The surface this binder covered was a stretch of helix on a bacterial DUF3010 domain-containing protein, together with neighbouring loops carrying acidic side chains, a proline and a lysine. The binder, a 91-residue miniprotein, faced it with two helices.

Target sequence: MNICGIELKANQTILAVQIDGEYKDLKTKKITLEDDEKQESIRSYCNDLLVFLTQNDIEQVYIKKRAKKGNFAGGAVTFKMESLIQLNPKCTVDLVSAQAMGSFERKNSIEYPEALNKYQEQAYLTILTSK

Starting binder: SKPLSEMSKKELIAEAKRLREKIGRLPIAIRLFIALIAQYKAEYRASKSKGTRAYPKRQIKQFKSALVAAKNQYKKSIARLKRALRLIKSH

Folding the sequences together gives this model.
């Protein structure tokens, strides 16, 4: 079972892939929405996403949920990317609350794989929290 | 993937459900990739310069590769589902 965890930050979709319970160190670790005000940029982002999900045989996607309001709300571009990911025809997509992720992290000793970059840890944690 | 021979009956039933869902979604993705390849081929033919042709050319290549992958995933999922169902019946 191939699972992709996602953290959305600024204009970047940060990716971490787990295959059969183990981190897979893929070359592609981010997909960028270059300009959310240009149709061709939105389509390019969706194209890159679809190719990524298909090439890696992803079946399940988890996205770290962000607040819509408040001082720490997610940026507007991140909600555009979230919607575009949810529209994909191949994979099931579920949102994972930051509270559930924080609770899991506090209750568990997590050793992140050496090959996992630090900026991917939240993306990978969405997978760990969901299992 | 865990070998089917190492799965319990309960695990095999869950695996069969997962495979049925995957098999249901893959034809939709395949049809989309075929349409996208056709779209970018038309954009490639309409382009007047190498600069404006580079992007549709790259998309054609990437979606052709994705199409092959999706077709292989479909074939493998059907074969695995058939085997899982046989093992469920024999438990």
């Amino acid at each position: 079972m191939n699972i992709c965890g996602i953290e959305l930050k600024a204009n970047q979709t940060i990716l971490a892939v787990q295959i059969d319970g183990e981190y897979k160190d893929l070359k592609t670790k981010k997909i960028t929405l270059e300009d959310d005000e240009k149709q061709e940029s939105i389509r390019s982002y969706c194209n890159d996403l679809l190719v990524f999900l298909t090439q890696n045989d992803i079946e399940q996607v988890y996205i770290k949920k962000r607040a819509k309001k408040g001082n720490f709300a997610g940026g507007a571009v991140t909600f555009k990317m979230e919607s575009l990911i949810q529209l994909n025809p191949k994979c099931t997509v579920d949102l994972v609350s930051a509270q559930a992720m924080g609770s899991f992290e506090r209750k568990n000793s997590i050793e992140y794989p050496e090959a996992l970059n630090k900026y991917q840890e939240q993306a990978y944690l969405t997978i760990l929290t969901s299992k | 993937s865990k070998p089917l021979s190492e799965m319990s009956k309960k695990e095999l039933i869950a695996e069969a459900k997962r495979l049925r869902e995957k098999i249901g979604r893959l034809p939709i993705a395949i049809r989309l990739f075929i349409a996208l390849i056709a779209q970018y081929k038309a954009e490639y033919r309409a382009s007047k310069s190498k600069g404006t042709r580079a992007y549709p050319k790259r998309q054609i290549k990437q979606f052709k590769s994705a199409l092959v992958a999706a077709k292989n995933q479909y074939k493998k999922s059907i074969a695995r589902l058939k085997r899982a169902l046989r093992l469920i019946k024999s438990h």

Every structure here was computed, as was every verdict on whether binding rose, fell or held; nothing was measured. All mutations were in the binder.

## Design 1: R18L and K22E

For the R18L and K22E variant, predicted binding shrank sharply against the starting design. On the binder's first helix, R18 had formed a salt bridge with target E59, and K22 with target D57 and E59. The variant could not be placed reliably. Removing one positive charge and reversing another probably left it ill matched to this acidic patch.

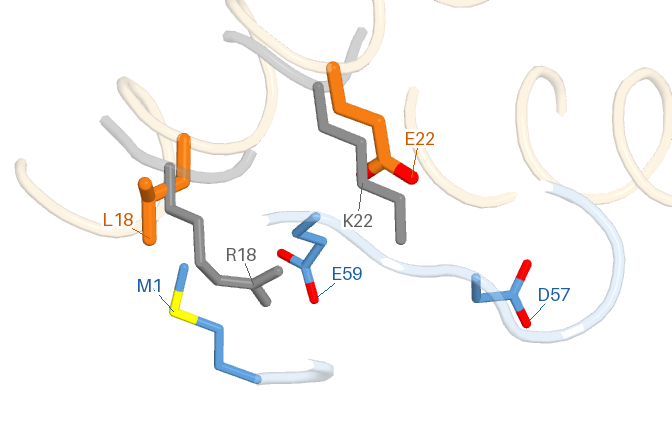
K22E and R18L near target M1, D57 and E59, with old side chains gray, new ones orange and target residues blue. These views use one predicted model apiece and draw its polar contacts as dashes; only those that persist from model to model count as bonds in the text.

## Design 2: L36A and Q73E

In this binder, L36A with Q73E greatly reduced predicted binding, and no trustworthy arrangement emerged. L36 had made no steady contact, but Q73, on the second helix, had hydrogen-bonded to the backbone of target T54 and rested against D57. Glutamate cannot donate that bond and might repel the aspartate, though trimming L36 could also have hurt.

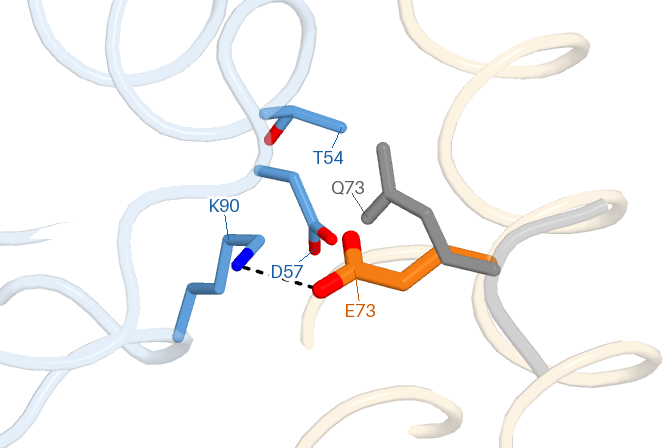
Q73E with target T54, D57 and K90.

## Design 3: K22R and R25I

I'd call K22R with R25I a heavy predicted loser. Arginine at 22 kept the salt bridges but approached the like charge of target K90. R25 had hydrogen-bonded to target T92 and the backbone of C91, whereas isoleucine merely leaned on K90. Binder Y55 also lost its bond to target N47. The missing polar contacts were a plausible cause.

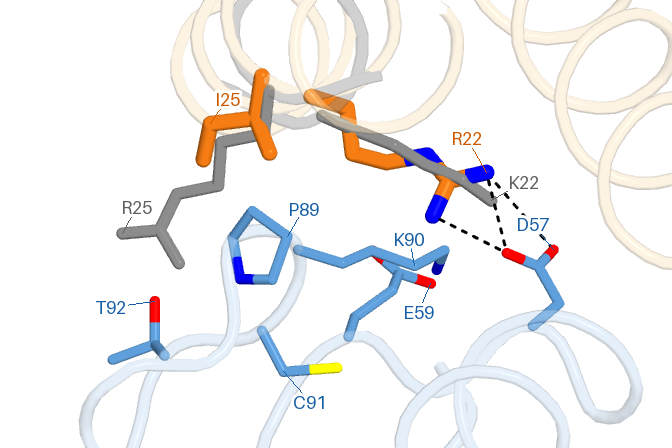
K22R and R25I with target D57, E59 and P89 through T92.

## Design 4: S1A and Y55F

With S1A and Y55F, predicted binding persisted at about the same level. Position 1 bonded to target D20 through its backbone, which alanine preserved. Phenylalanine still lay against target S44 but gave up the tyrosine's hydrogen bonds to S44 and N47. Those seemed dispensable, although new contacts, including binder Y40 with target R43, may have compensated. Neither mutation was kept.

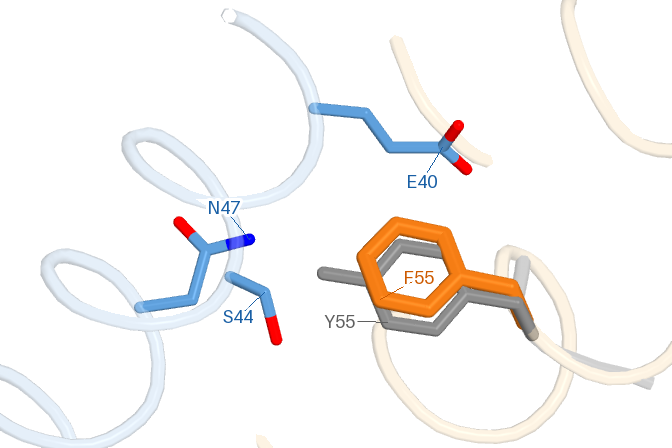
Y55F with target E40, S44 and N47.

## Design 5: F63Y and Q73R

F63Y with Q73R cut predicted binding severely, leaving no dependable model of the complex. F63 had sat against target N47 and V51, where an added hydroxyl might be awkward. Arginine at 73 might seem to suit target D57, but it may have been too long to keep the backbone bond to T54.

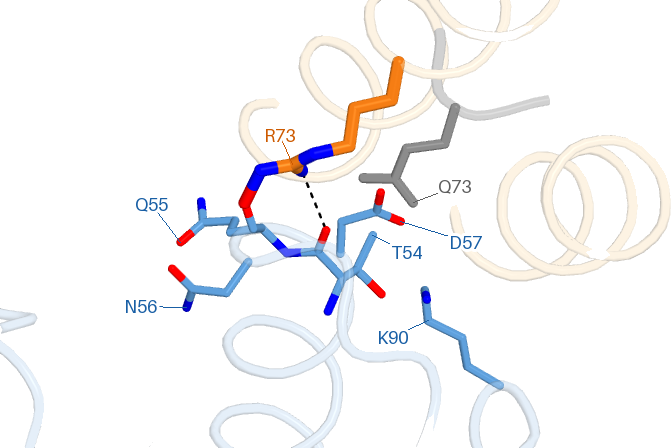
Q73R with target T54 through D57, and K90.

## Design 6: E21G and Q62N

I'd call E21G with Q62N a predicted winner. Position 21 had no steady target contact before or after. Q62 had grazed target D48, V51 and Q55, and the shorter asparagine grazed only V51 and Q55. Binder R25 gained a hydrogen bond to the backbone of target K90. These small shifts did not clearly explain the gain. Both mutations were carried forward in the best design so far.

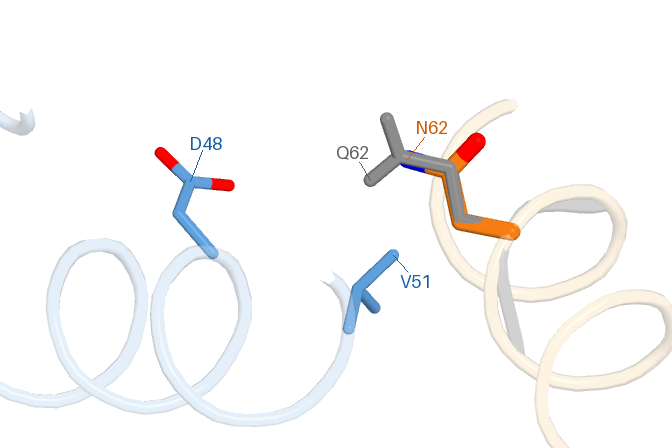
Q62N with target D48 and V51.

## Design 7: I28Q and F63T

For the I28Q and F63T variant, predicted binding fell below the best design so far. Glutamine at 28 pressed on target P89, which isoleucine had only brushed. Threonine at 63, however, lost the ring's packing against target N47 and hardly reached V51, while binder Q59 switched its bond from target N47 to D48. Contacts gained elsewhere apparently could not replace the ring.

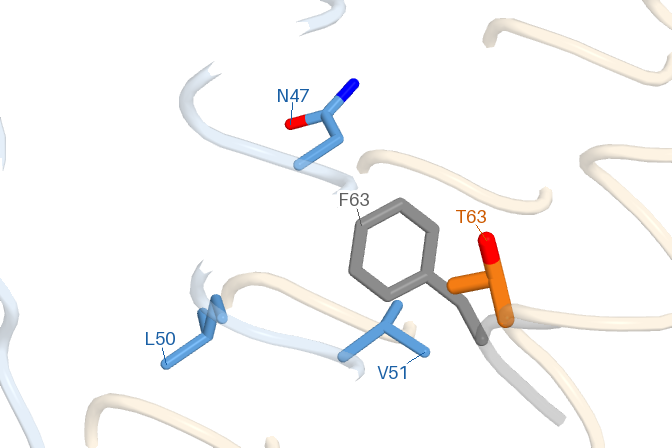
F63T with target N47, L50 and V51.

## Design 8: P27A and A29V

In this binder, P27A with A29V boosted predicted binding. Alanine at 29 had scarcely reached target P89 and K90; valine nestled against both, and binder L26 now met K90 too. Position 27 made no steady contact either way, but removing a proline may have steadied the first helix. Either mutation could have helped, and both joined the best design so far.

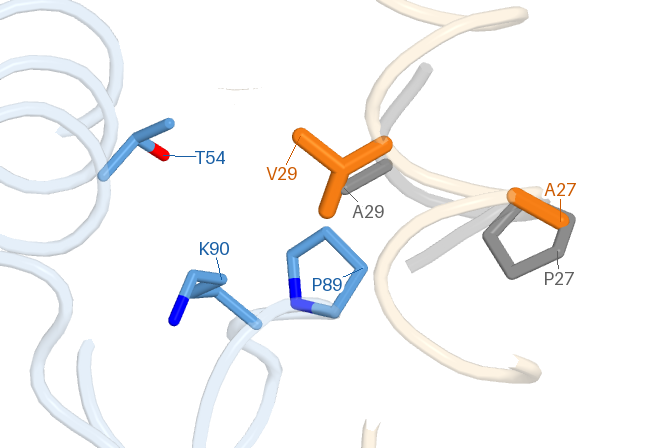
A29V and P27A with target T54, P89 and K90.

## Design 9: R18I and F63Y

I'd call R18I with F63Y a predicted loser. Isoleucine gave up the salt bridge to target E59 and found nothing in its place. Tyrosine still covered target N47 and V51, but binder Y40 and Q59 both lost their hydrogen bonds to N47. The cost could have come from either end of the interface.

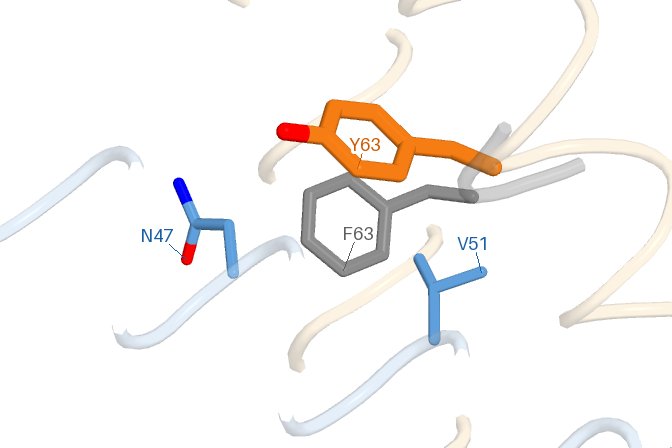
F63Y with target N47 and V51.

## Design 10: R18N and V29W

With R18N and V29W, predicted binding dropped steeply, and the binder found no convincing placement. Asparagine lacked the charge that had paired with target E59. Tryptophan was probably too large for the space valine had filled beside target P89 and K90.

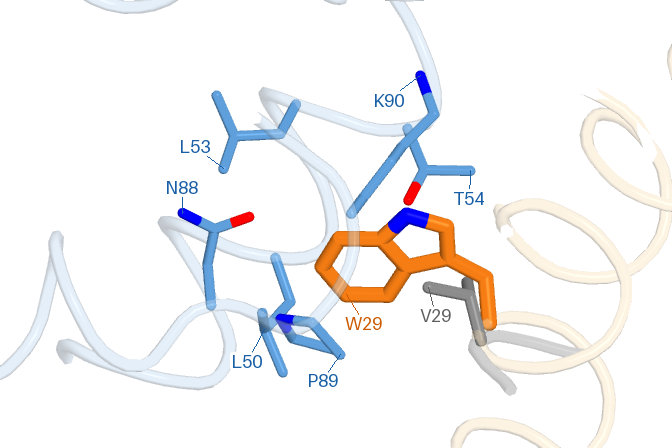
V29W with target L50, L53, T54 and N88 through K90.

## Design 11: R25Q and F63L

R25Q with F63L reduced predicted binding. Glutamine lost the arginine's hydrogen bond to the backbone of target K90 and only skimmed that loop. Leucine lost the packing on target N47 and just grazed V51. Both replacements seemed to fall short of their partners.

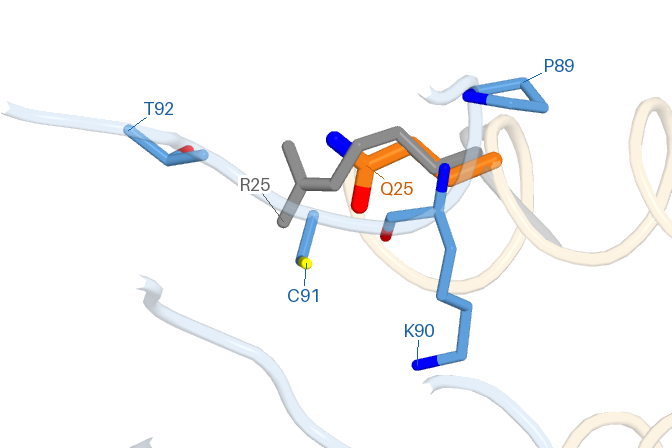
R25Q with target P89 through T92.

## Design 12: K22Y and Y55M

I'd call K22Y with Y55M a loser for predicted binding. Tyrosine at 22 hydrogen-bonded to target D57 and K90 and still lay against E59, but the salt bridges were gone. Methionine at 55 lost touch with target S44. I suspect neutral hydrogen bonds were a poor substitute for charge, though the pairing left that unproven.

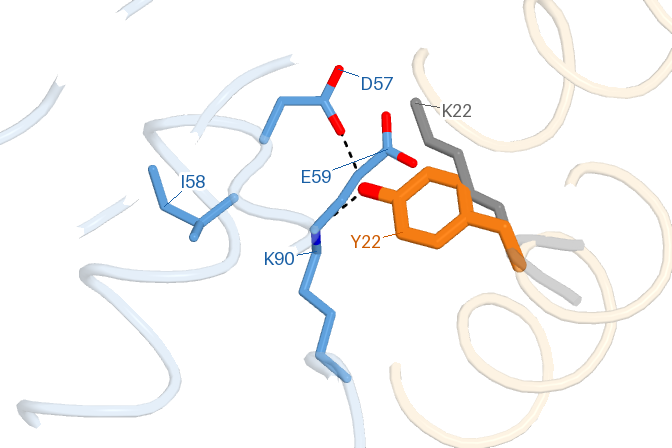
K22Y with target D57, I58, E59 and K90.

## Design 13: K22R and F33L

For the K22R and F33L variant, predicted binding held roughly steady. Arginine again preserved the salt bridges to target D57 and E59, despite its closeness to K90. Leucine at 33 kept contact with target L50 but lost T54, which binder A66 picked up. Neither mutation was kept, but tolerance of K22R here pointed to R25I as the likelier culprit in design 3.

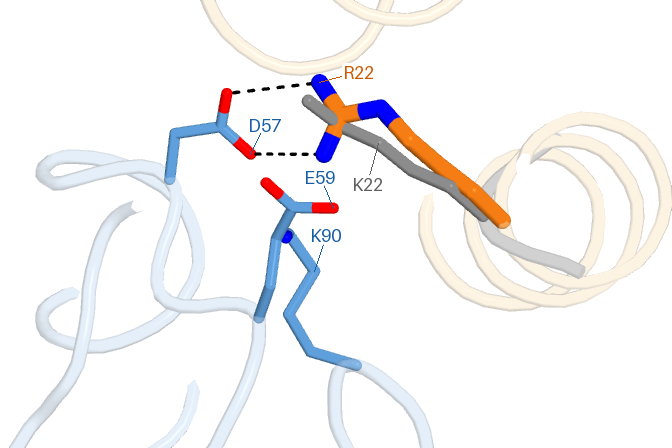
K22R with target D57, E59 and K90.

## Design 14: R18V and V29Y

In this binder, R18V with V29Y greatly weakened predicted binding, and no credible complex formed. Valine at 18 could not pair with target E59, and tyrosine probably crowded target P89 and K90. Since losing R18 in design 9 had been less damaging, bulk at 29 likely added to the harm.

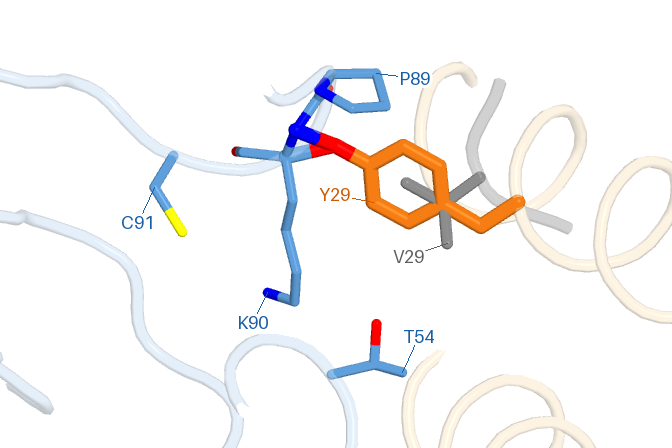
V29Y with target T54, P89, K90 and C91.

## Design 15: R25Q and S65R

I'd call R25Q with S65R a predicted loser. Glutamine touched target K90 but again lacked the bond to its backbone. Position 65, where serine had hydrogen-bonded to target Q55, now did so through its backbone, and binder A69 slipped off Q55. The recurring loss at 25 suggested that arginine's reach mattered.

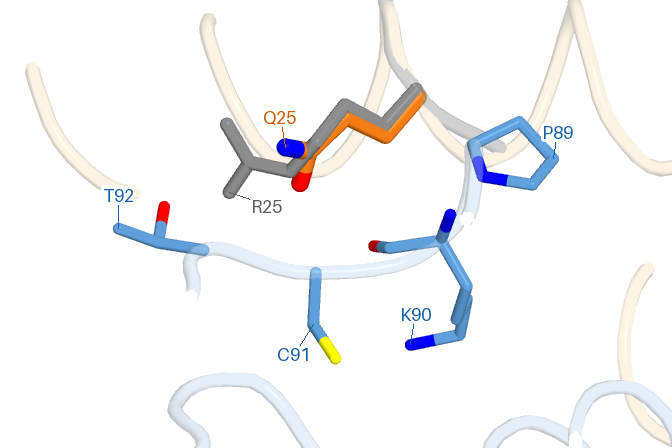
R25Q with target P89, K90, C91 and T92.

## Design 16: F33I and Y55A

With F33I and Y55A, predicted binding stayed about the same. Isoleucine only brushed target L50 and T54, and alanine left S44 altogether. Binder L32 and F63 moved onto target L50, and A66 onto T54, perhaps making up the difference. Neither ring appeared essential, and neither mutation was kept.

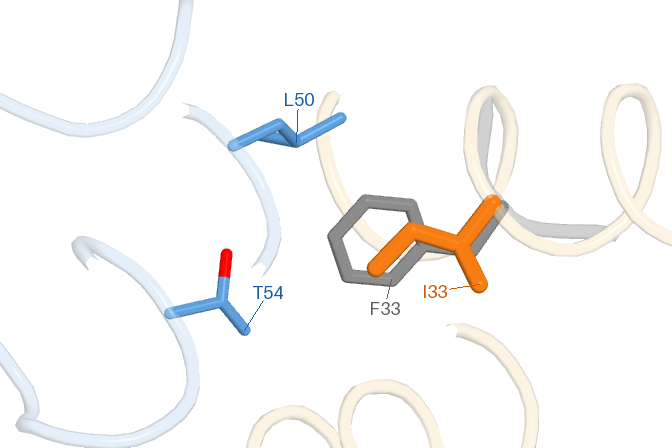
F33I with target L50 and T54.

## What the target asked of a binder

The best overall was design 8, carrying E21G, P27A, A29V and Q62N. It had a confidently modelled interface and far better predicted binding than the start.

Final binder: SKPLSEMSKKELIAEAKRLRGKIGRLAIVIRLFIALIAQYKAEYRASKSKGTRAYPKRQIKNFKSALVAAKNQYKKSIARLKRALRLIKSH

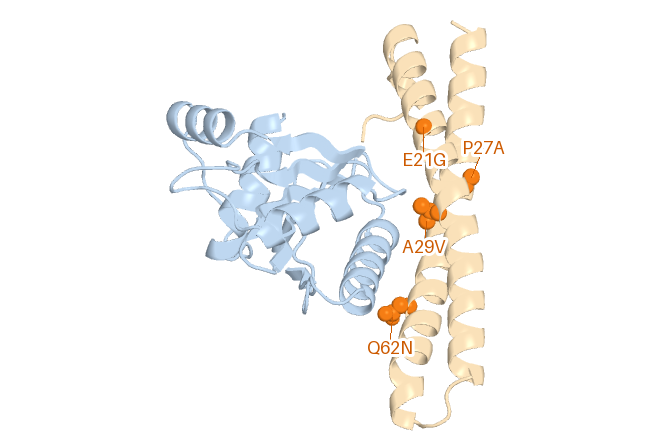
The final complex, with the target pale blue, the binder pale orange and side chains that differ from the start as orange spheres.

Because mutations came in pairs, these preferences remain inferences. The predictions favored positive charge facing target D57 and E59, with arginine at binder position 18 and lysine or arginine at 22. Along the target's P89 and K90 loop, they favored arginine at 25 to reach the backbone and a compact valine at 29. Against the target helix, they favored phenylalanine at 63 over N47 and V51, and glutamine at 73 to bond with the T54 backbone. Binder positions 1, 33 and 55 tolerated the smaller side chains seen in the neutral designs.

The changes to avoid, by these predictions, were losing the positive charge at 18, 22 or 25, placing a large aromatic at 29, shrinking or adding a hydroxyl to the ring at 63, and putting either charge at 73.